# Shaping a minibinder to an arginine-rich protein surface

A surface that mixes arginines with aromatic rings poses a double problem. Its charges need polar partners to replace the water they lose, while its rings need close nonpolar cover. Such a site occurs on the Alkyl hydroperoxide reductase/Thiol specific antioxidant/Mal allergen protein of Fimbriimonas ginsengisoli, the target of this 65-residue minibinder. All structures and binding outcomes here were predicted by computation, and none was measured.

Target sequence: MTIDGRQIFIRDLRNQGAPFFLYFINDRDNLSSRASTEINRMVRGYGKSKAKWYAISNAPADRARSYVVEFKPPYQVLMDDHLSTIQAFGIQNAPAVVMIDREGKVAKIWKGFSGPMLKDLNRTVARVNGKRVRWYDFSRAPSVTTFGEPFIQSRPGAG

Starting binder: SPSAIEGETEEERKERRANLNLALDREQFAFQDAYVAKHGDDEDDPEMQAAKREFFRLFAEIEAQ

Modelled complex:
């Protein structure tokens, strides 16, 4: 994964004994855009928190910057345009969220997007941060798990 | 979605919506904190779930204006 042209590894993301979250996005996927609206609101709502968030994007740098301008996410966006990290976690379709525990192990995975997925994610985020479960309206999300576009490697010269 | 304001640019519209969403989030958390202070924080309480649903219904009406 890269940020501003620098190589970043998962081990570099550890948050000093606290869990952290990886949010897998596809910037060309409408379902991922809808999920980002809800997830970004949730992450902002817990404010300063012990658990850090990072997005993992299949996009090249110019499209990743466009995502940052459009959504103003409360997290860093890491580029995985060669799909190595996405594939290592067994993620085939956007969106997905992975929680990494204090020992650096995968603690939980939420694949796809739904109201029930957001409710469960919200309870987990609140618990990990030692915060009250914040009230969110997830009724605009699909009632059953829905998957977005598959992750596809960005082609050279594709806009 | 809120009606466009005459003479408003697309960028001005996006900023107005972003500011509205921030304001609605602040009001939502203030309502929740006041409710919990008065009635407790029992997520299985059906009266709490009903209050939560009614609050979201009202906010959806405000957002649609």
């Amino acid at each position: 994964m890269t940020i501003d042209g620098r190589q970043i590894f998962i081990r570099d993301l550890r948050n000093q004994g606290a869990p952290f979250f990886l949010y897998f996005i596809n910037d060309r996927d409408n379902l991922s855009s809808r999920a980002s609206t809800e997830i970004n609101r949730m992450v902002r709502g817990y404010g300063k928190s012990k658990a850090k968030w990072y997005a993992i994007s299949n996009a090249p740098a110019d499209r990743a910057r466009s995502y940052v301008v459009e959504f103003k996410p409360p997290y860093q966006v890491l580029m995985d345009d060669h799909l190595s990290t996405i594939q290592a976690f067994g993620i085939q379709n956007a969106p997905a969220v992975v929680m990494i525990d204090r020992e650096g192990k995968v603690a939980k995975i939420w694949k796809g997007f739904s109201g029930p997925m957001l409710k469960d994610l919200n309870r987990t985020v609140a618990r990990v941060n030692g915060k009250r479960v914040r009230w969110y309206d997830f009724s605009r999300a699909p009632s059953v798990t829905t998957f977005g576009e598959p992750f596809i490697q960005s082609r050279p010269g594709a806009g | 979605s809120p009606s466009a304001i005459e003479g408003e640019t697309e960028e001005e519209r996006k900023e107005r919506r972003a500011n509205l969403n921030l304001a609605l989030d602040r009001e939502q958390f203030a309502f929740q904190d006041a409710y919990v202070a008065k009635h407790g924080d029992d997520e299985d309480d059906p009266e709490m779930q009903a209050a939560k649903r009614e609050f979201f219904r009202l906010f959806a009406e405000i957002e649609a204006q």

The starting binder's two helices and connecting loop met the target's helical Arg41 and Gly45 and its loop from Arg132 to Asp137. Each step made binder substitutions in the best design so far and was judged against it.

## Step 1: D25P, Q32F, F56V, E63M

Binder Asp25 formed a salt bridge with target Arg41, and binder Gln32 hydrogen-bonded to the target backbone at Val133 and Trp135. In the second helix, Phe56 lay against target Trp135, Tyr136 and Asp137, while Glu63 grazed target Arg140. The variant was a far poorer predicted binder, with no reliable placement. Helix disruption by proline and lost hydrogen bonds are both plausible causes.

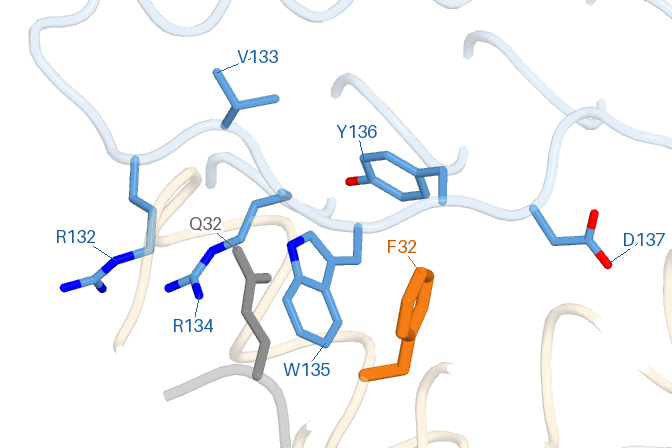
Q32F beside target Arg132 to Asp137, with the old side chain gray, the new one orange and target residues blue. These views use one predicted model apiece and draw its polar contacts as dashes; a bond that most other predictions lack is treated as absent in the text.

## Step 2: D25F, F29Y

Both positions lay in the first helix, Asp25 pairing with target Arg41 and Phe29 covering target Gly45, Arg134 and Tyr136. A much poorer predicted binder resulted, and its position was uncertain. Losing the acid or crowding in a hydroxyl could have been responsible.

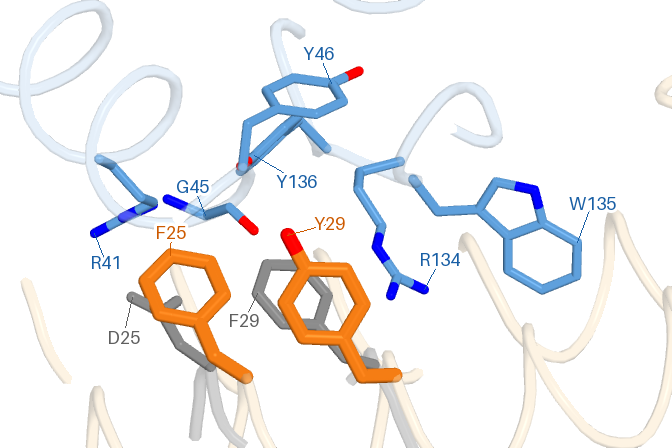
F29Y and D25F near target Arg41, Gly45, Arg134 and Tyr136.

## Step 3: D25E, D41E

Binder Asp25 paired with target Arg41, and Asp41 in the binder's loop with target Arg132. Lengthening both gave a far better predicted binder, and both substitutions were kept. Glu25 rested against target Arg41 and Arg44, forming its salt bridge with the latter. Binder Glu41 retained its partner and added packing and a hydrogen bond to target Trp135. Greater reach with unchanged charge probably helped, though the credit cannot be divided.

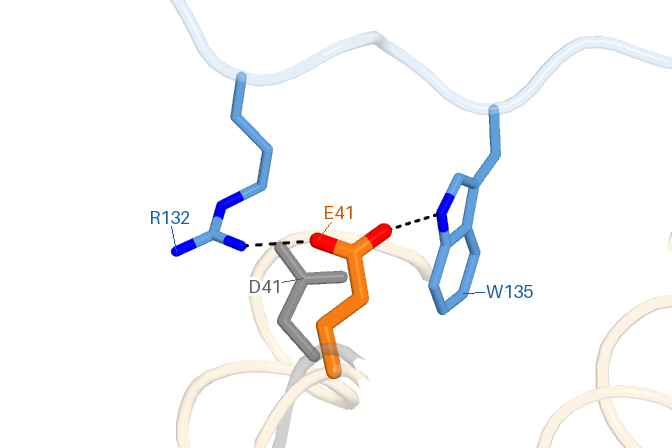
D41E with target Arg132 and Trp135.

## Step 4: F29Y, F31Y, D33Q, A60S

Binder Phe29 now also touched target Arg44. Binder Phe31 leaned on target Trp135, Asp33 paired with target Arg134, and Ala60 brushed target Arg140. This combination was a far poorer predicted binder and could not be placed with confidence. Removing a salt bridge while adding hydroxyls to nonpolar contacts may have been costly.

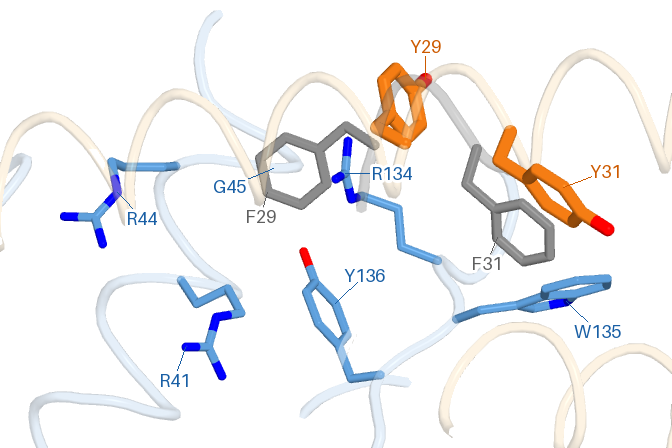
F29Y and F31Y near target Gly45 and Arg134 to Tyr136.

## Step 5: K14W, Q32Y, M48V, F59D

Binder Lys14 paired with target Glu70, and Gln32 hydrogen-bonded along target Val133 to Trp135. The binder's Met48 and Phe59 contacted target Trp135 and Arg41, respectively. The variant proved a much poorer predicted binder, lacking a dependable pose. Charge pairing, hydrogen bonding and packing had all changed, so no single cause stood out.

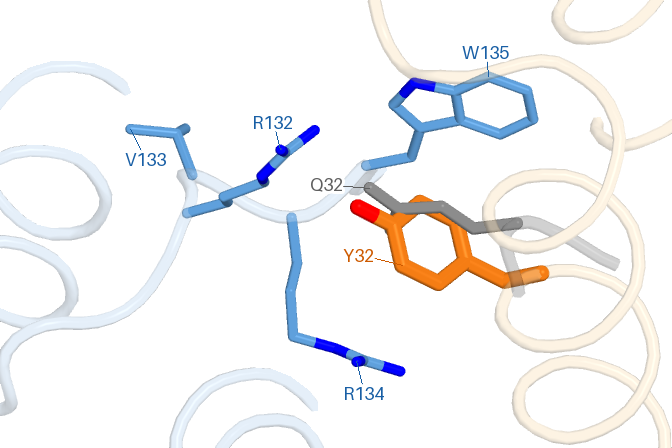
Q32Y alongside target Arg132 to Trp135.

## Step 6: N21H, A60G

Binder Asn21 lightly touched target Thr37 and Arg41, as Ala60 did target Arg140. The result was a poorer predicted binder, although His21 hydrogen-bonded to target Arg41 and Gly60 kept the faint contact. The contacts did not explain this, but glycine may have loosened the second helix.

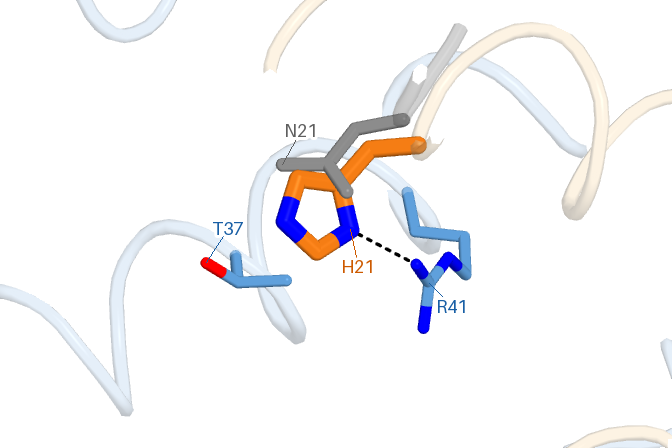
N21H with target Thr37 and Arg41.

## Step 7: F29V

The ring of binder Phe29 lay across target Arg44, Gly45, Arg134 and Tyr136, and its backbone hydrogen-bonded to Arg134. Valine made a better predicted binder and was carried forward. The hydrogen bond survived while the ring's packing disappeared. Perhaps a smaller side chain let the helix settle more comfortably against the target.

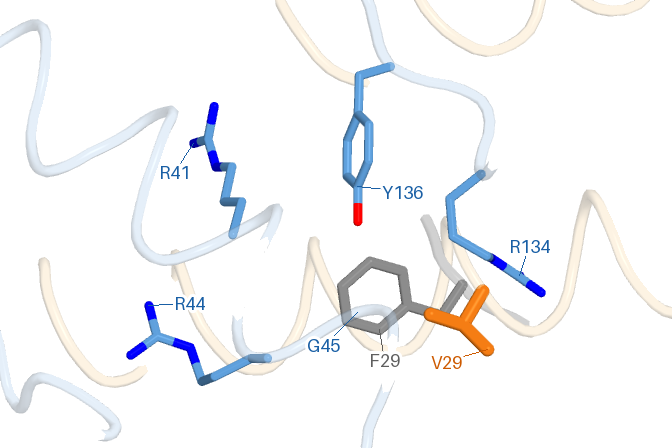
F29V among target Arg44, Gly45, Arg134 and Tyr136.

## Step 8: V29A, Y35R, V36I, F56E

Binder Val29 made that backbone hydrogen bond, Tyr35 and Val36 flanked target Trp135, and Phe56 covered target Trp135 to Asp137. Together these substitutions yielded a far poorer predicted binder with no trustworthy pose. Charges replacing rings may have stripped cover from the target loop, and Glu56 could have repelled target Asp137.

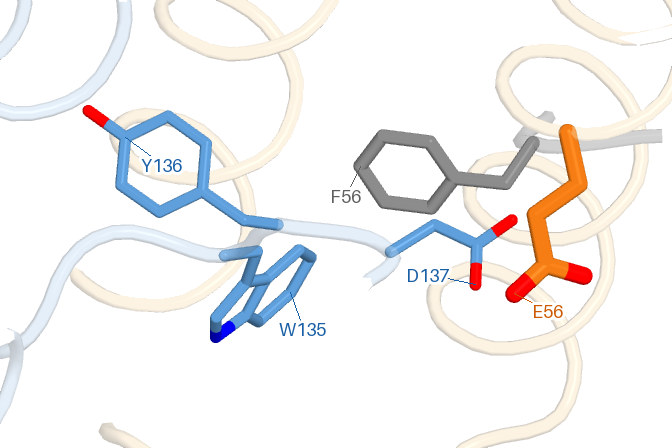
F56E beside target Trp135, Tyr136 and Asp137.

## Step 9: F56Y

Here only a hydroxyl was added to the binder ring that spanned target Trp135 to Asp137. It produced a much poorer predicted binder. Tyr56 still touched target Tyr136 and Asp137 but left Trp135, and binder Gln28 lost its hydrogen bond to the Trp135 backbone. With these neighbors, the hydroxyl apparently shifted the fit.

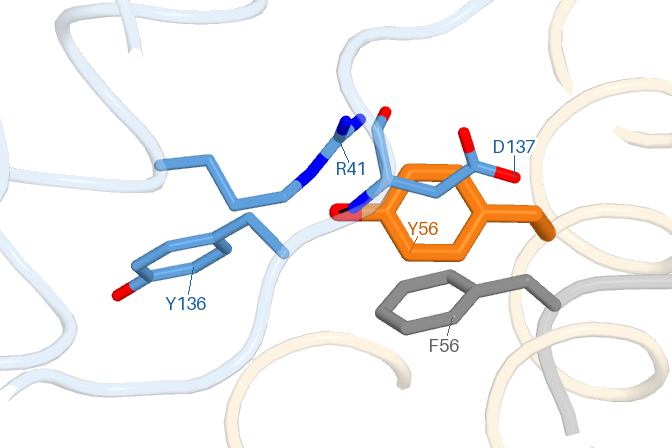
F56Y with target Arg41, Tyr136 and Asp137.

## Step 10: E43G, F56Y

Glu43, in the binder's loop, had no lasting target contact, while Phe56 covered target Trp135 to Asp137. This pair was a far poorer predicted binder. Gly43 remained unengaged, and Tyr56 moved to target Asp137 and Arg140. Binder Glu25 gained a salt bridge to target Arg41, but the binder's Asn21, Gln28 and Val29 lost hydrogen bonds, suggesting that the interface had slipped.

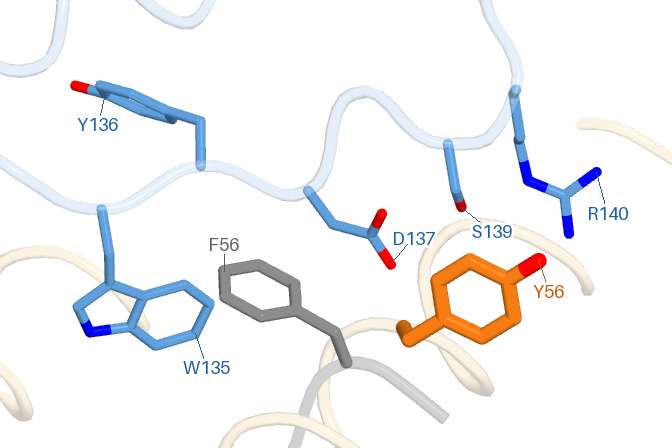
F56Y near target Trp135, Tyr136, Asp137 and Arg140.

## Step 11: E25Q, Y35W, E41K, M48K

The binder's Glu25 and Glu41 paired with target Arg44 and Arg132, while its Tyr35 and Met48 bordered target Trp135. A far poorer predicted binder emerged, without a settled pose. Trading acids away and adding lysines probably worked against this positively charged surface.

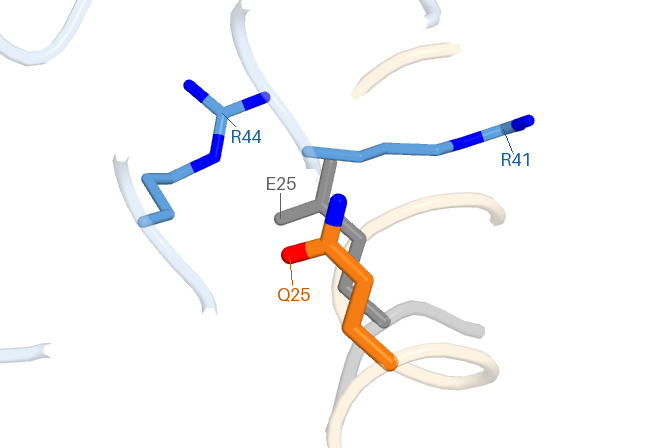
E25Q facing target Arg41 and Arg44.

## Step 12: Q28F

Gln28, in the binder's first helix, hydrogen-bonded to the backbone of target Trp135. With phenylalanine there, the design was a much poorer predicted binder and had no credible placement. The ring could not make that bond, and these surroundings evidently offered nothing in compensation.

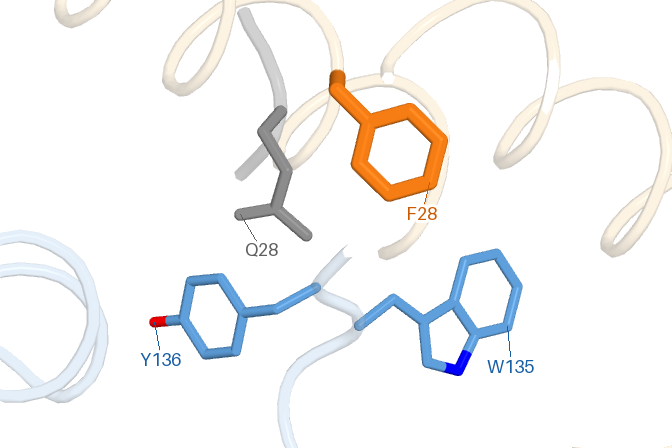
Q28F beside target Trp135 and Tyr136.

## Step 13: K52M

Lys52, in the binder's second helix, lay against target Trp135. Methionine gave a far poorer predicted binder. Yet Met52 kept that contact and binder Glu25 gained a salt bridge to target Arg41, so the contacts left the decline unexplained.

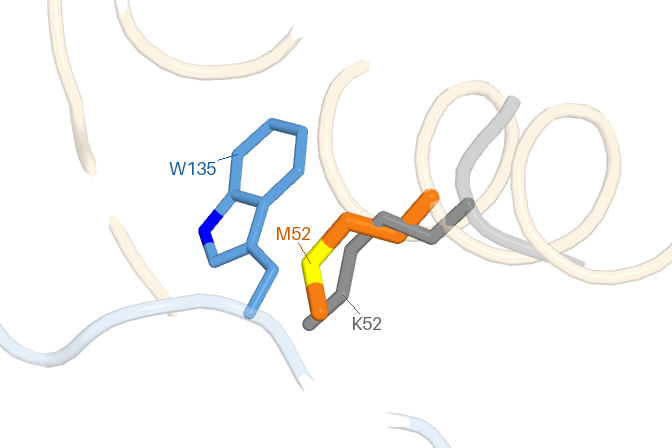
K52M against target Trp135.

## Step 14: L22M, E25Y, Q28S, K52G

The binder's Leu22 and Glu25 both met target Arg44, and its Gln28 and Lys52 met target Trp135. The variant was a far poorer predicted binder whose pose remained doubtful. The lost salt bridge and the shortened side chains beside the tryptophan may each have contributed.

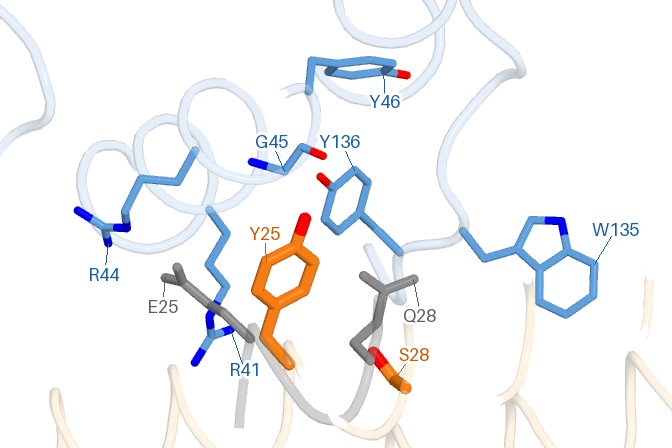
E25Y and Q28S near target Arg41, Arg44, Trp135 and Tyr136.

## Step 15: N21D

Binder Asn21 by now hydrogen-bonded to target Arg41. Its acidic counterpart was a poorer predicted binder, even though Asp21 formed a salt bridge with that arginine. Possibly the new charge was costly to desolvate or repelled binder Glu25, one helical turn away.

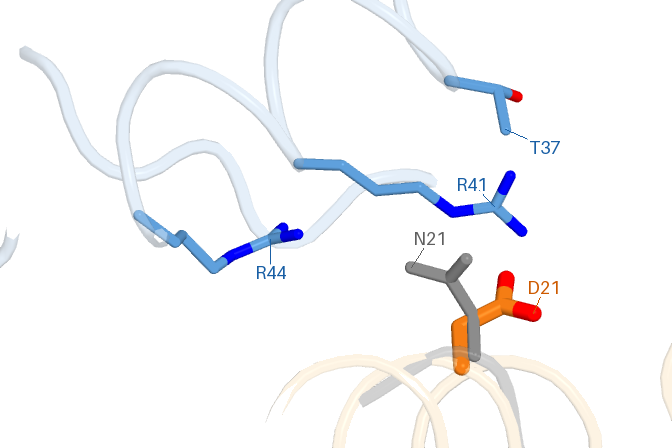
N21D with target Thr37, Arg41 and Arg44.

## Step 16: Q28F, E43G

Binder Gln28 held the target's Trp135 backbone, whereas Glu43 had no persistent partner. Changing both left a much poorer predicted binder, with no convincing pose. Added loop flexibility apparently did not offset the missing hydrogen bond.

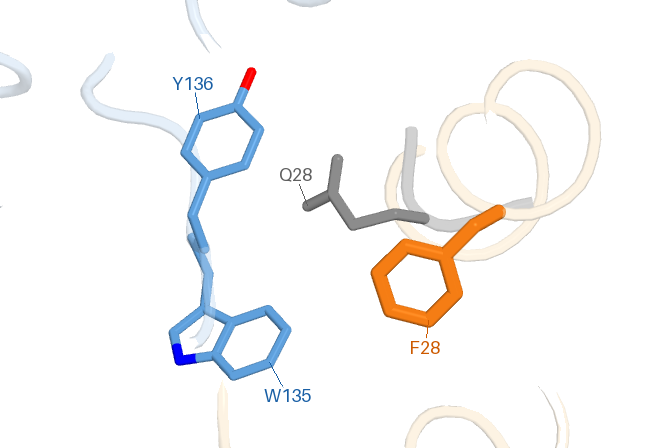
Q28F next to target Trp135 and Tyr136.

## Step 17: E15Q, M48L

Binder Glu15 paired with target Lys72, and Met48 touched target Trp135. These conservative substitutions made a poorer predicted binder. Leu48 kept its contact and binder Glu25 gained a salt bridge to target Arg41, but Gln15 offered Lys72 only a hydrogen bond. Either the lost charge or leucine's branched shape could have mattered.

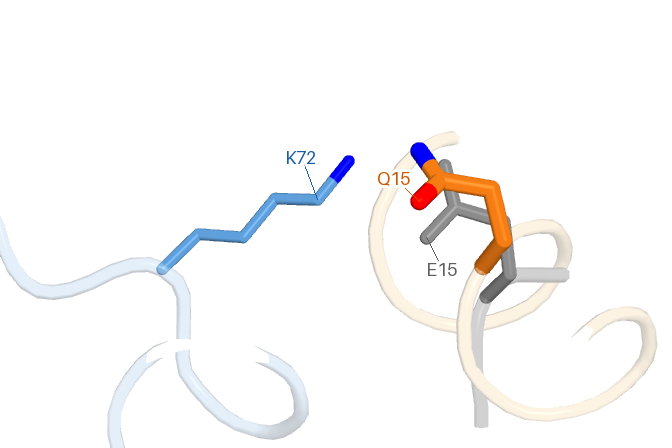
E15Q with target Lys72.

## Step 18: L22I, Q28F, K52M, F56Y

Binder Leu22 touched target Arg44, Gln28 bonded to the target's Trp135 backbone, Lys52 lay on Trp135, and Phe56 spanned target Trp135 to Asp137. The combination was a better predicted binder and was retained.

Binder Phe28 now rested on target Tyr136, and Met52 spread across target Trp135 to Asp137. Binder Tyr56 touched target Tyr136 and hydrogen-bonded to the Asp137 backbone, while Ile22 reached target Lys72 as well as Arg44. The first helix also gained packing on target Val69 and Lys72, although binder Phe31 left target Trp135 and Gln32 lost some hydrogen bonds.

Q28F, K52M and F56Y had each been strongly unfavorable alone. They may have complemented one another around target Tyr136, with Met52 covering the tryptophan that Tyr56 vacated. L22I was never tested separately, so its share is unknown.

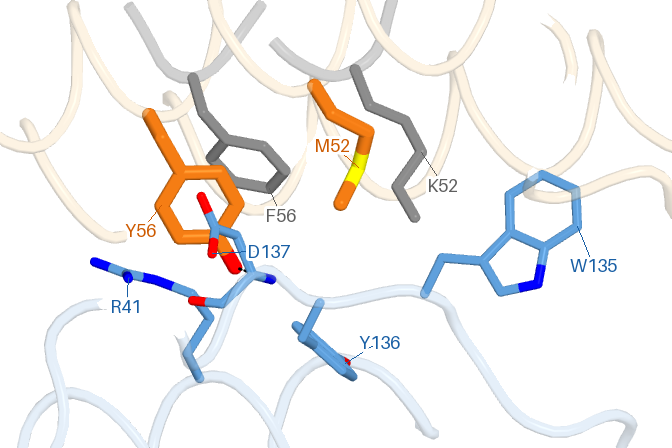
F56Y and K52M with target Trp135, Tyr136 and Asp137.

## What this target wants

The best design overall came from step 18 and carried L22I, D25E, Q28F, F29V, D41E, K52M and F56Y. It was a far better predicted binder than the start, with a confidently modelled interface.

Final binder: SPSAIEGETEEERKERRANLNIALEREFVAFQDAYVAKHGEDEDDPEMQAAMREFYRLFAEIEAQ

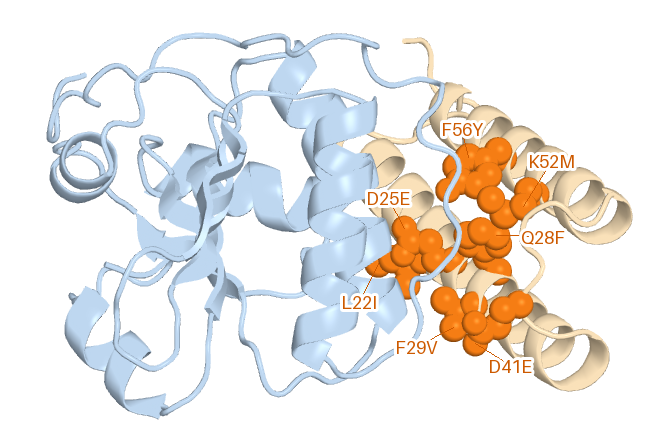
The final complex, with the target pale blue, the binder pale orange and side chains that differ from the start as orange spheres.

The predictions favor long acids at binder positions 25 and 41, facing target Arg41, Arg44 and Arg132. The final model also paired the binder's Lys14, Glu15, Asp33 and Glu63 with target Glu70, Lys72, Arg134 and Arg140, respectively, though none was tested alone.

Around target Trp135 to Asp137, they favor nonpolar cover from binder Met48 and the set of Phe28, Met52 and Tyr56, accompanied by Ile22 farther along the interface. Binder Gln32 supplies a hydrogen bond to the target backbone, compact Val29 suits the space by target Gly45, and neutral Asn21 is preferred to aspartate beside target Arg41.

The predictions discourage introducing Phe28, Met52 or Tyr56 singly. Less certainly, because other substitutions came along, they also disfavor removing the acids, replacing Gln32 with a ring, adding charges beside the target's tryptophan, and putting proline or glycine in the helices.